# Nanobody substitutions against a BadM/Rrf2 family regulator

The surface this nanobody covers spans helices, short strands and connecting loops on its target, a BadM/Rrf2 family transcriptional regulator from an unclassified Hoeflea. It mixes nonpolar side chains with charged ones and exposed stretches of backbone.

Target sequence: MRLTLHTDYAFRVLMALARAPGEVKSVDDLAREFEVSKNHLMKVAQNLTAGGFVTTVRGRHGGLRLAMAPDEINLRAVALHMEPDFNIALCFGGEDCVFLPNCRLKGVLGQAKLAFLQTLDKHNLASIL

Starting nanobody sequence: QVQLQESGGGLVQAGGSLRLSCTTSGRTSRIIYMSWFRQAPGEEREFVGAIIAIKGITYYADSVKGRFTISRDNAKNTFYLQMNSLKTEDTAVYYCAARVRDDEAEEVYRRYWGQGTQVTVSS

Here is the predicted structure of the unmutated complex.
């Protein structure tokens, strides 16, 4: 199981904003800090904004700030929102499983995915600062 | 603008169940995030749970996880809080809140609140 780079940087953005509560962080400064392209980080920010996790501030001192309190930001919710899917095998993505119809491997991998998400569900942004 | 109206509160015995409704009206298509809060007398308002509109992702505070469930009915513009296995410490005024995108620029979010509905859990 591997989170996309998109989701990994979503968590990094959220942590950076939570560690400076009430502050606006520029996308340029965050991109420099994380050593990623500004274009990539803007796409991350757009997705976080669409989920209601962050908001943008216009102007020359503009950037990003949290739109929720850190204890309202559940880690499972961020991961599910940012990830296009959580398919860990081809048969989760609608591909035929060569072991049809009762693929036991799919069952076991489903349990592993659930455990991963359950672990994230036990934490909010405030608990990982 | 969005208006929120809670209903479904009342008196219930411990171990019982209750379903709260939050009916939304106005520019409901611009709601991006719905949440439930509660406030007991003399206490600070406590986050209960939320639903993210785009994918319908729900999550909950530890104190209610496994007992409370948030759902929605888009045809009725209504969000629900199903409360099971109620305890006396769940007694509070319950509020729904929505974050709404007011402008296409995405830089202004407004938070709207319902008036609250009383839930009382007797032992």
């Amino acid at each position: 199981m591997r989170l996309t780079l998109h989701t990994d940087y979503a968590f990094r953005v959220l942590m950076a904003l939570a560690r400076a509560p009430g502050e606006v962080k520029s996308v340029d400064d965050l991109a420099r800090e994380f050593e990623v392209s500004k274009n990539h980080l803007m796409k991350v920010a757009q997705n976080l904004t669409a989920g209601g996790f962050v908001t943008t501030v216009r102007g020359r001192h503009g950037g990003l700030r949290l739109a929720m309190a850190p204890d309202e930001i559940n880690l499972r919710a961020v991961a599910l929102h940012m990830e296009p899917d959580f398919n860990i095998a081809l048969c989760f993505g609608g591909e035929d499983c060569v072991f049809l119809p009762n693929c036991r491997l799919k069952g076991v991998l489903g349990q592993a995915k659930l455990a991963f998400l359950q672990t994230l569900d036990k934490h909010n942004l405030a608990s990982i600062l | 603008q969005v208006q929120l109206q809670e209903s479904g509160g009342g008196l219930v015995q411990a171990g019982g169940s209750l379903r709260l409704s939050c009916t939304t009206s106005g520019r409901t298509s611009r709601i991006i995030y719905m949440s439930w809060f509660r406030q007991a007398p003399g206490e600070e308002r406590e986050f209960v749970g939320a639903i993210i509109a785009i994918k319908g992702i729900t999550y909950y505070a530890d104190s209610v996880k496994g007992r409370f469930t948030i759902s929605r009915d888009n045809a009725k513009n209504t969000f629900y809080l199903q409360m099971n296995s109620l305890k006396t410490e769940d007694t509070a005024v319950y509020y729904c809140a929505a974050r709404v995108r007011d402008d296409e620029a995405e830089e202004v979010y407004r938070r709207y609140w319902g008036q609250g509905t009383q839930v009382t859990v007797s032992s």

Numbering is sequential along each chain and follows no antibody scheme. Every structure here is predicted, and every binding outcome is computed from those structures rather than measured.

The nanobody meets the target with its three binding loops, CDR1, CDR2 and CDR3, and part of its framework. Each candidate is made from the incumbent, the best design so far, and compared with it. The starting design is the first incumbent.

## Lys55Asp

With Lys55Asp, predicted association with the target is less favorable than the incumbent's. Lys55, in CDR2, hydrogen bonds to the backbone of target His81 and Glu83, whereas the aspartate candidate cannot be placed reliably. A carboxylate cannot donate hydrogen bonds as lysine does, which may explain the result. Lys55 stays.

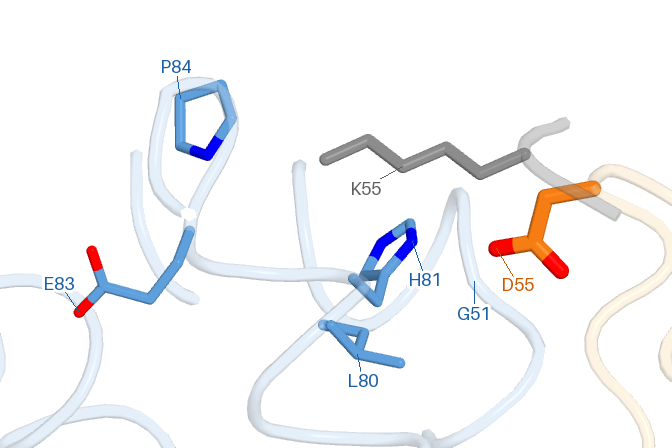
Lys55Asp, with the old side chain in gray, the new one in orange, and target Gly51, Leu80, His81, Glu83 and Pro84 in blue. The close-ups each come from a single predicted structure, whose polar contacts are dashed; a bond that most other predictions lack is treated as absent in the text.

## Lys55Asn

Lys55Asn appears detrimental to predicted binding and is set aside. Asparagine can donate hydrogen bonds, but it is neutral and may be too short to reach the backbone of target His81 and Glu83. No dependable model of the complex emerges to test that idea.

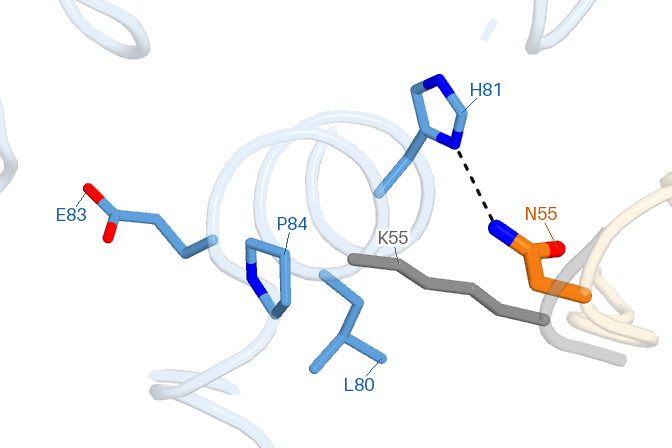
Lys55Asn beside target Leu80, His81, Glu83 and Pro84.

## Tyr59Leu

As far as modelled binding goes, Tyr59Leu is detrimental. Tyr59, in CDR2, hydrogen bonds to the backbone of target Glu72 and rests against Glu72, Asn74 and Ala77. The leucine candidate's position on the target is uncertain, but leucine lacks both the hydroxyl and the flat ring that probably suit this spot. The incumbent stands.

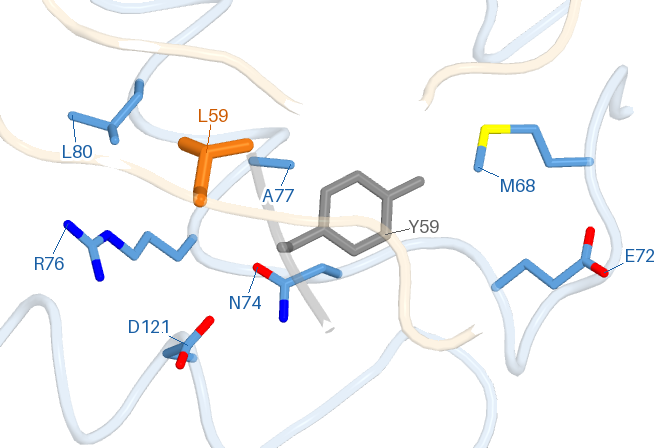
Tyr59Leu among target residues including Glu72, Asn74, Arg76 and Ala77.

## Ile57Ser

The candidate carrying Ile57Ser is predicted to associate less well than the incumbent and is dropped. Ile57, in CDR2, nestles against target Ala77, Leu80 and His81. Small, polar serine would probably cover this largely nonpolar helical patch poorly, although the prediction settles on no clear arrangement.

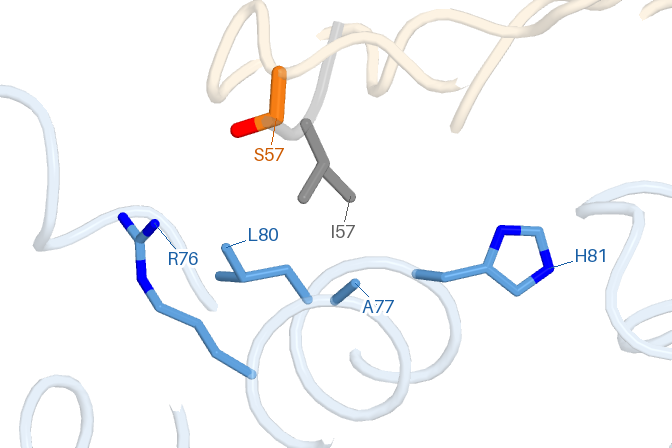
Ile57Ser beside target Arg76, Ala77, Leu80 and His81.

## Ile57Pro

Ile57Pro looks harmful to computed binding, so isoleucine remains. Whether any contact with target Ala77, Leu80 and His81 survives is unresolved. Proline reaches less far than isoleucine and restricts the backbone, and either property could spoil the fit.

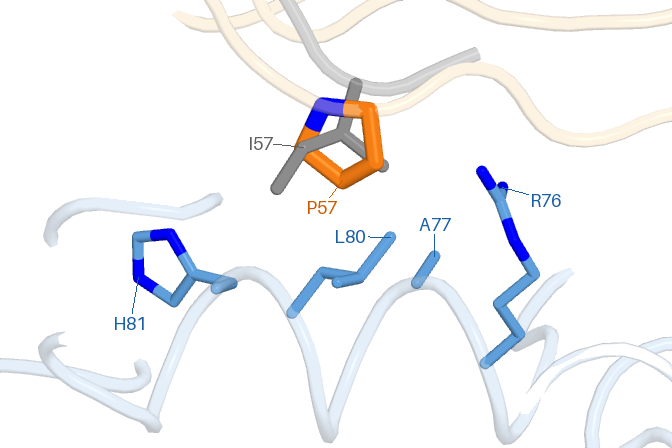
Ile57Pro laid onto the incumbent's pose, with target Arg76, Ala77, Leu80 and His81.

## Arg111Tyr

For predicted binding, Arg111Tyr is a setback. Arg111, in CDR3, forms a salt bridge with target Glu72, while the tyrosine candidate has no trustworthy placement. Uncharged tyrosine cannot form that ion pair, a likely reason for the decline. Arginine is kept.

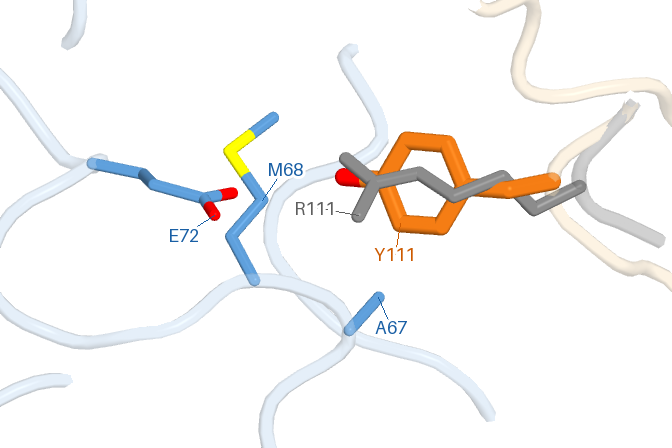
Arg111Tyr superimposed on the incumbent's pose, with target Ala67, Met68 and Glu72.

## Ile57Leu

With Ile57Leu, modelled association is disfavored relative to the incumbent, which stays. Isoleucine's fit against target Ala77, Leu80 and His81 gives way to an ill-defined complex. Leucine is the same size and similarly nonpolar but branches one carbon farther out. Together with serine and proline, it suggests that this patch selects for shape as well as hydrophobicity.

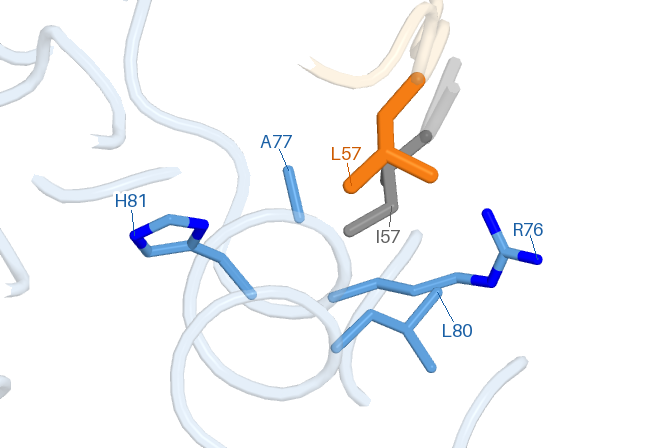
Ile57Leu next to target Arg76, Ala77, Leu80 and His81.

## Lys55Trp

Lys55Trp appears to weaken predicted binding and is not adopted. The model is too uncertain to show what replaces lysine's bonds to the backbone of target His81 and Glu83. Like aspartate and asparagine, tryptophan lacks a positive tip on a flexible chain, which may be what this position needs.

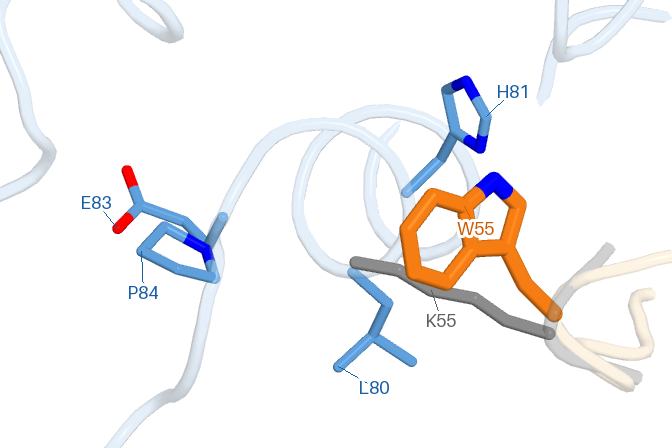
Lys55Trp laid onto the incumbent's pose, with target Leu80, His81, Glu83 and Pro84.

## Tyr59His

In terms of computed binding, Tyr59His is detrimental, and tyrosine stays. Histidine is aromatic and can hydrogen bond, yet this candidate finds no convincing orientation on the target. As with leucine, a shorter side chain may be unable to reach the backbone of target Glu72 while lying against Asn74 and Ala77.

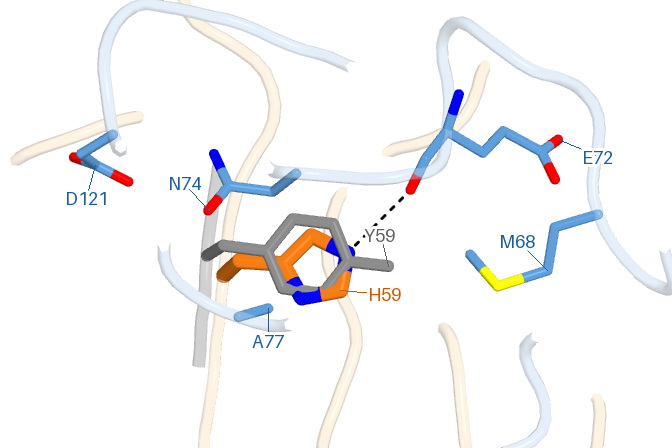
Tyr59His with target Met68, Glu72, Asn74, Ala77 and Asp121.

## Arg111His

The nanobody carrying Arg111His is expected to associate less favorably than the incumbent and is discarded. Its contacts cannot be read with confidence. Histidine is shorter than arginine and mostly uncharged at neutral pH, so this result, like tyrosine's, points to the value of the salt bridge with target Glu72.

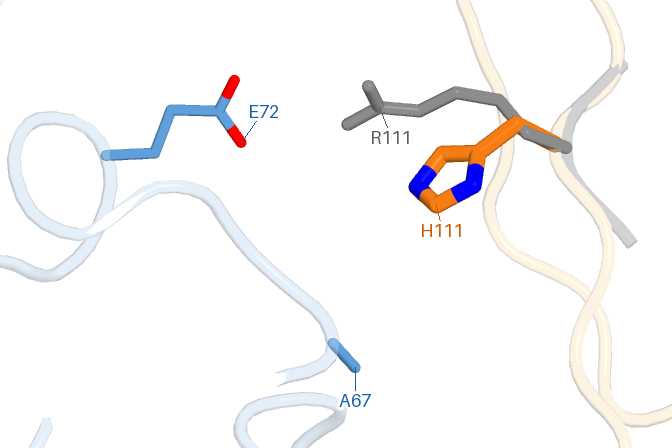
Arg111His superimposed on the incumbent's pose, with target Ala67 and Glu72.

## Glu107Tyr

Glu107Tyr appears inconsequential for predicted binding. Glu107, in CDR3, lies against target Thr56 and Arg58 and forms a salt bridge with the latter. Tyrosine keeps the Thr56 contact and exchanges Arg58 for Val57, so new packing may roughly offset the lost ion pair. The incumbent retains glutamate.

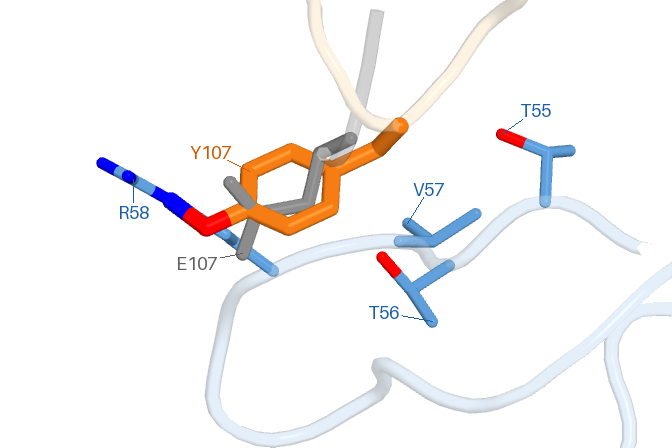
Glu107Tyr alongside target Thr55, Thr56, Val57 and Arg58.

## Tyr109Ala

As far as modelled binding goes, Tyr109Ala is beneficial, and this candidate becomes the incumbent. Tyr109, in CDR3, hydrogen bonds to the backbone of target Thr49 and leans on Ala67, whereas alanine only grazes target Thr55. These contacts alone do not explain the gain. Perhaps accommodating the bulky ring costs more than its interactions return.

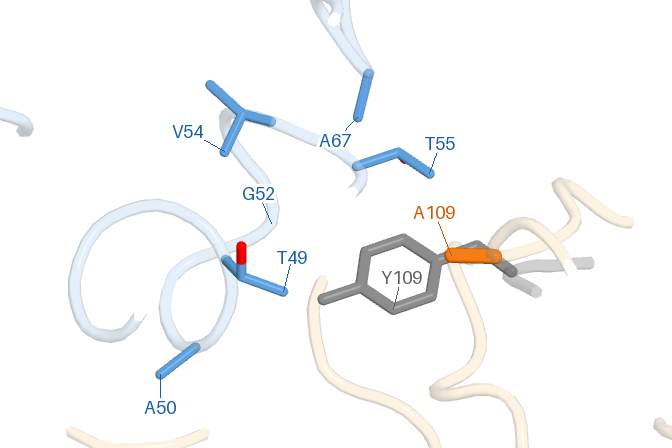
Tyr109Ala among target residues including Thr49, Val54, Thr55 and Ala67.

## Arg30Ser

With Arg30Ser added, predicted association is strongly favored over the incumbent's. Neither arginine nor serine at this CDR1 position makes a consistent contact with the target. Elsewhere, nanobody Arg99 moves its hydrogen bond from the backbone of target Ala67 to that of Gly52. An indirect effect on loop shape or charge is possible, but the contacts leave so large a gain unexplained. The new incumbent carries Arg30Ser + Tyr109Ala.

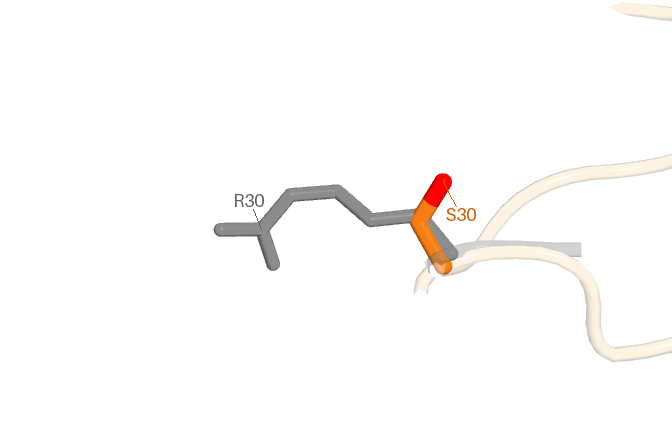
Arg30Ser, with no target residue near enough to be drawn.

## Ile54Arg

Ile54Arg appears highly detrimental to computed binding. In the incumbent, Ile54 of CDR2 only brushes target Ala50 and His81. Arginine does the same and also lightly touches Asn47, a change too small to account for the loss. A long, charged side chain may be costly to hold here without a firm polar partner. Isoleucine is retained.

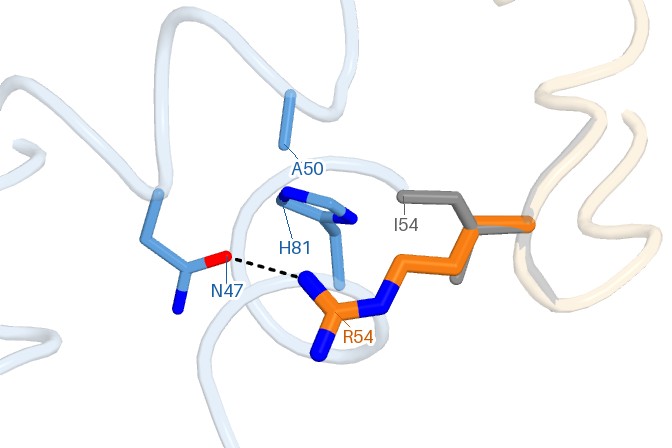
Ile54Arg beside target Asn47, Ala50 and His81.

## Ala109Asn

For predicted binding, Ala109Asn is an improvement. In the incumbent, Ala109 rests against target Thr55. Asparagine keeps that contact and hydrogen bonds to the backbone of target Thr49 and Val54, while its own backbone bonds to Thr55.

Other parts of CDR3 engage too. The backbone of nanobody Glu106 pairs with that of target Arg58, the backbone of nanobody Val108 bonds to target Thr55, and nanobody Arg99 returns its hydrogen bond from target Gly52 to Ala67. A compact amide plausibly supplies the bonding alanine lacks without tyrosine's bulk. Asn109 joins Ser30 in the new incumbent.

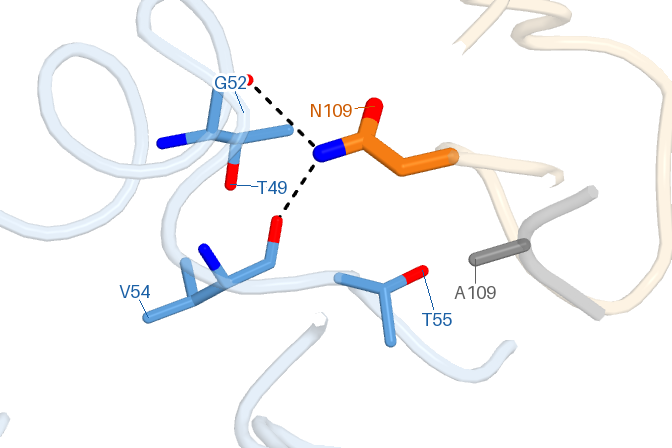
Ala109Asn with target Thr49, Gly52, Val54 and Thr55.

## Tyr59Asn

For the candidate carrying Tyr59Asn, modelled association is far less favorable than the incumbent's. Asparagine still touches target Asn74 but loses tyrosine's Ala77 contact and its bond to the Glu72 backbone. Farther away, nanobody Ile54 loses its packing against target Ala50, and nanobody Lys55 and Glu106 lose their bonds to the backbone of target Leu80 and Arg58, respectively. These scattered losses suggest that tyrosine helps seat the whole nanobody. The substitution is not kept.

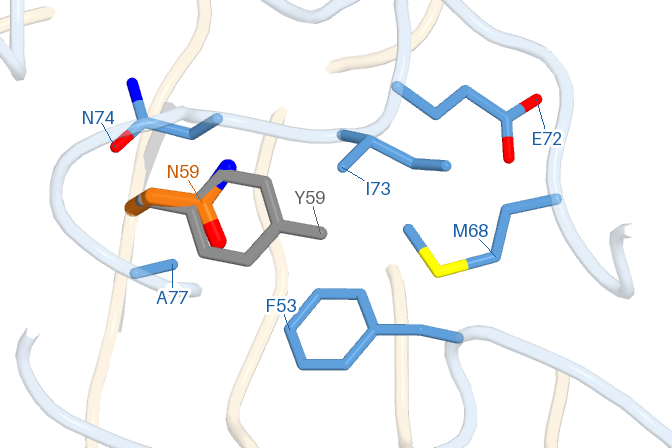
Tyr59Asn among target residues including Glu72, Ile73, Asn74 and Ala77.

## The resulting design

The best design overall is Arg30Ser + Tyr109Asn relative to the start. It is predicted to bind far better than the starting nanobody, with moderate confidence in the modelled interface.

Its sequence: QVQLQESGGGLVQAGGSLRLSCTTSGRTSSIIYMSWFRQAPGEEREFVGAIIAIKGITYYADSVKGRFTISRDNAKNTFYLQMNSLKTEDTAVYYCAARVRDDEAEEVNRRYWGQGTQVTVSS

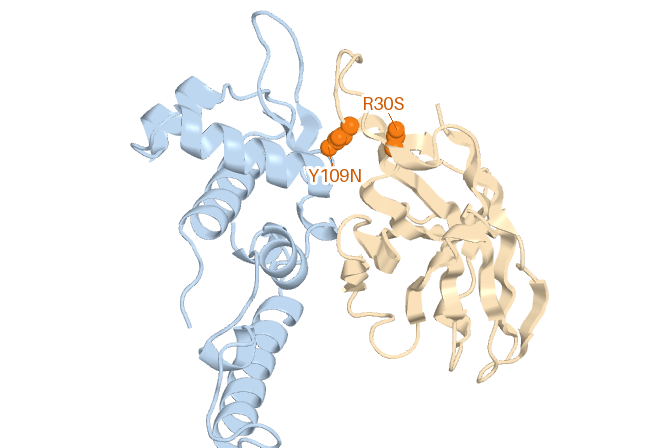
The whole complex, with the target in pale blue, the nanobody in pale orange, and the side chains introduced by Arg30Ser + Tyr109Asn as orange spheres.

## What this target wants from a binder

The predictions favor an interface carried by CDR2 and CDR3. In CDR2, they prefer a long, positive lysine at 55 to reach the target backbone around His81, a branched, nonpolar isoleucine at 57 against target Ala77, Leu80 and His81, and tyrosine at 59 to combine ring packing with a bond to the target's Glu72 backbone. At 54, nonpolar isoleucine fares far better than arginine.

In CDR3, they favor arginine at 111 to pair with target Glu72, and a compact, polar asparagine at 109 to bond with the backbone of target Thr49 and Val54. Position 107 accepts glutamate or tyrosine, although that comparison predates the changes at 30 and 109, and in the best design Glu107 pairs with target Arg65. In CDR1, serine is strongly preferred to arginine at 30 despite making no steady contact.

The models argue against a bulky ring at 109, removing the positive charge at 55 or 111, and shortening the side chain at 59. Even a conservative exchange can cost predicted binding, as leucine does at 57.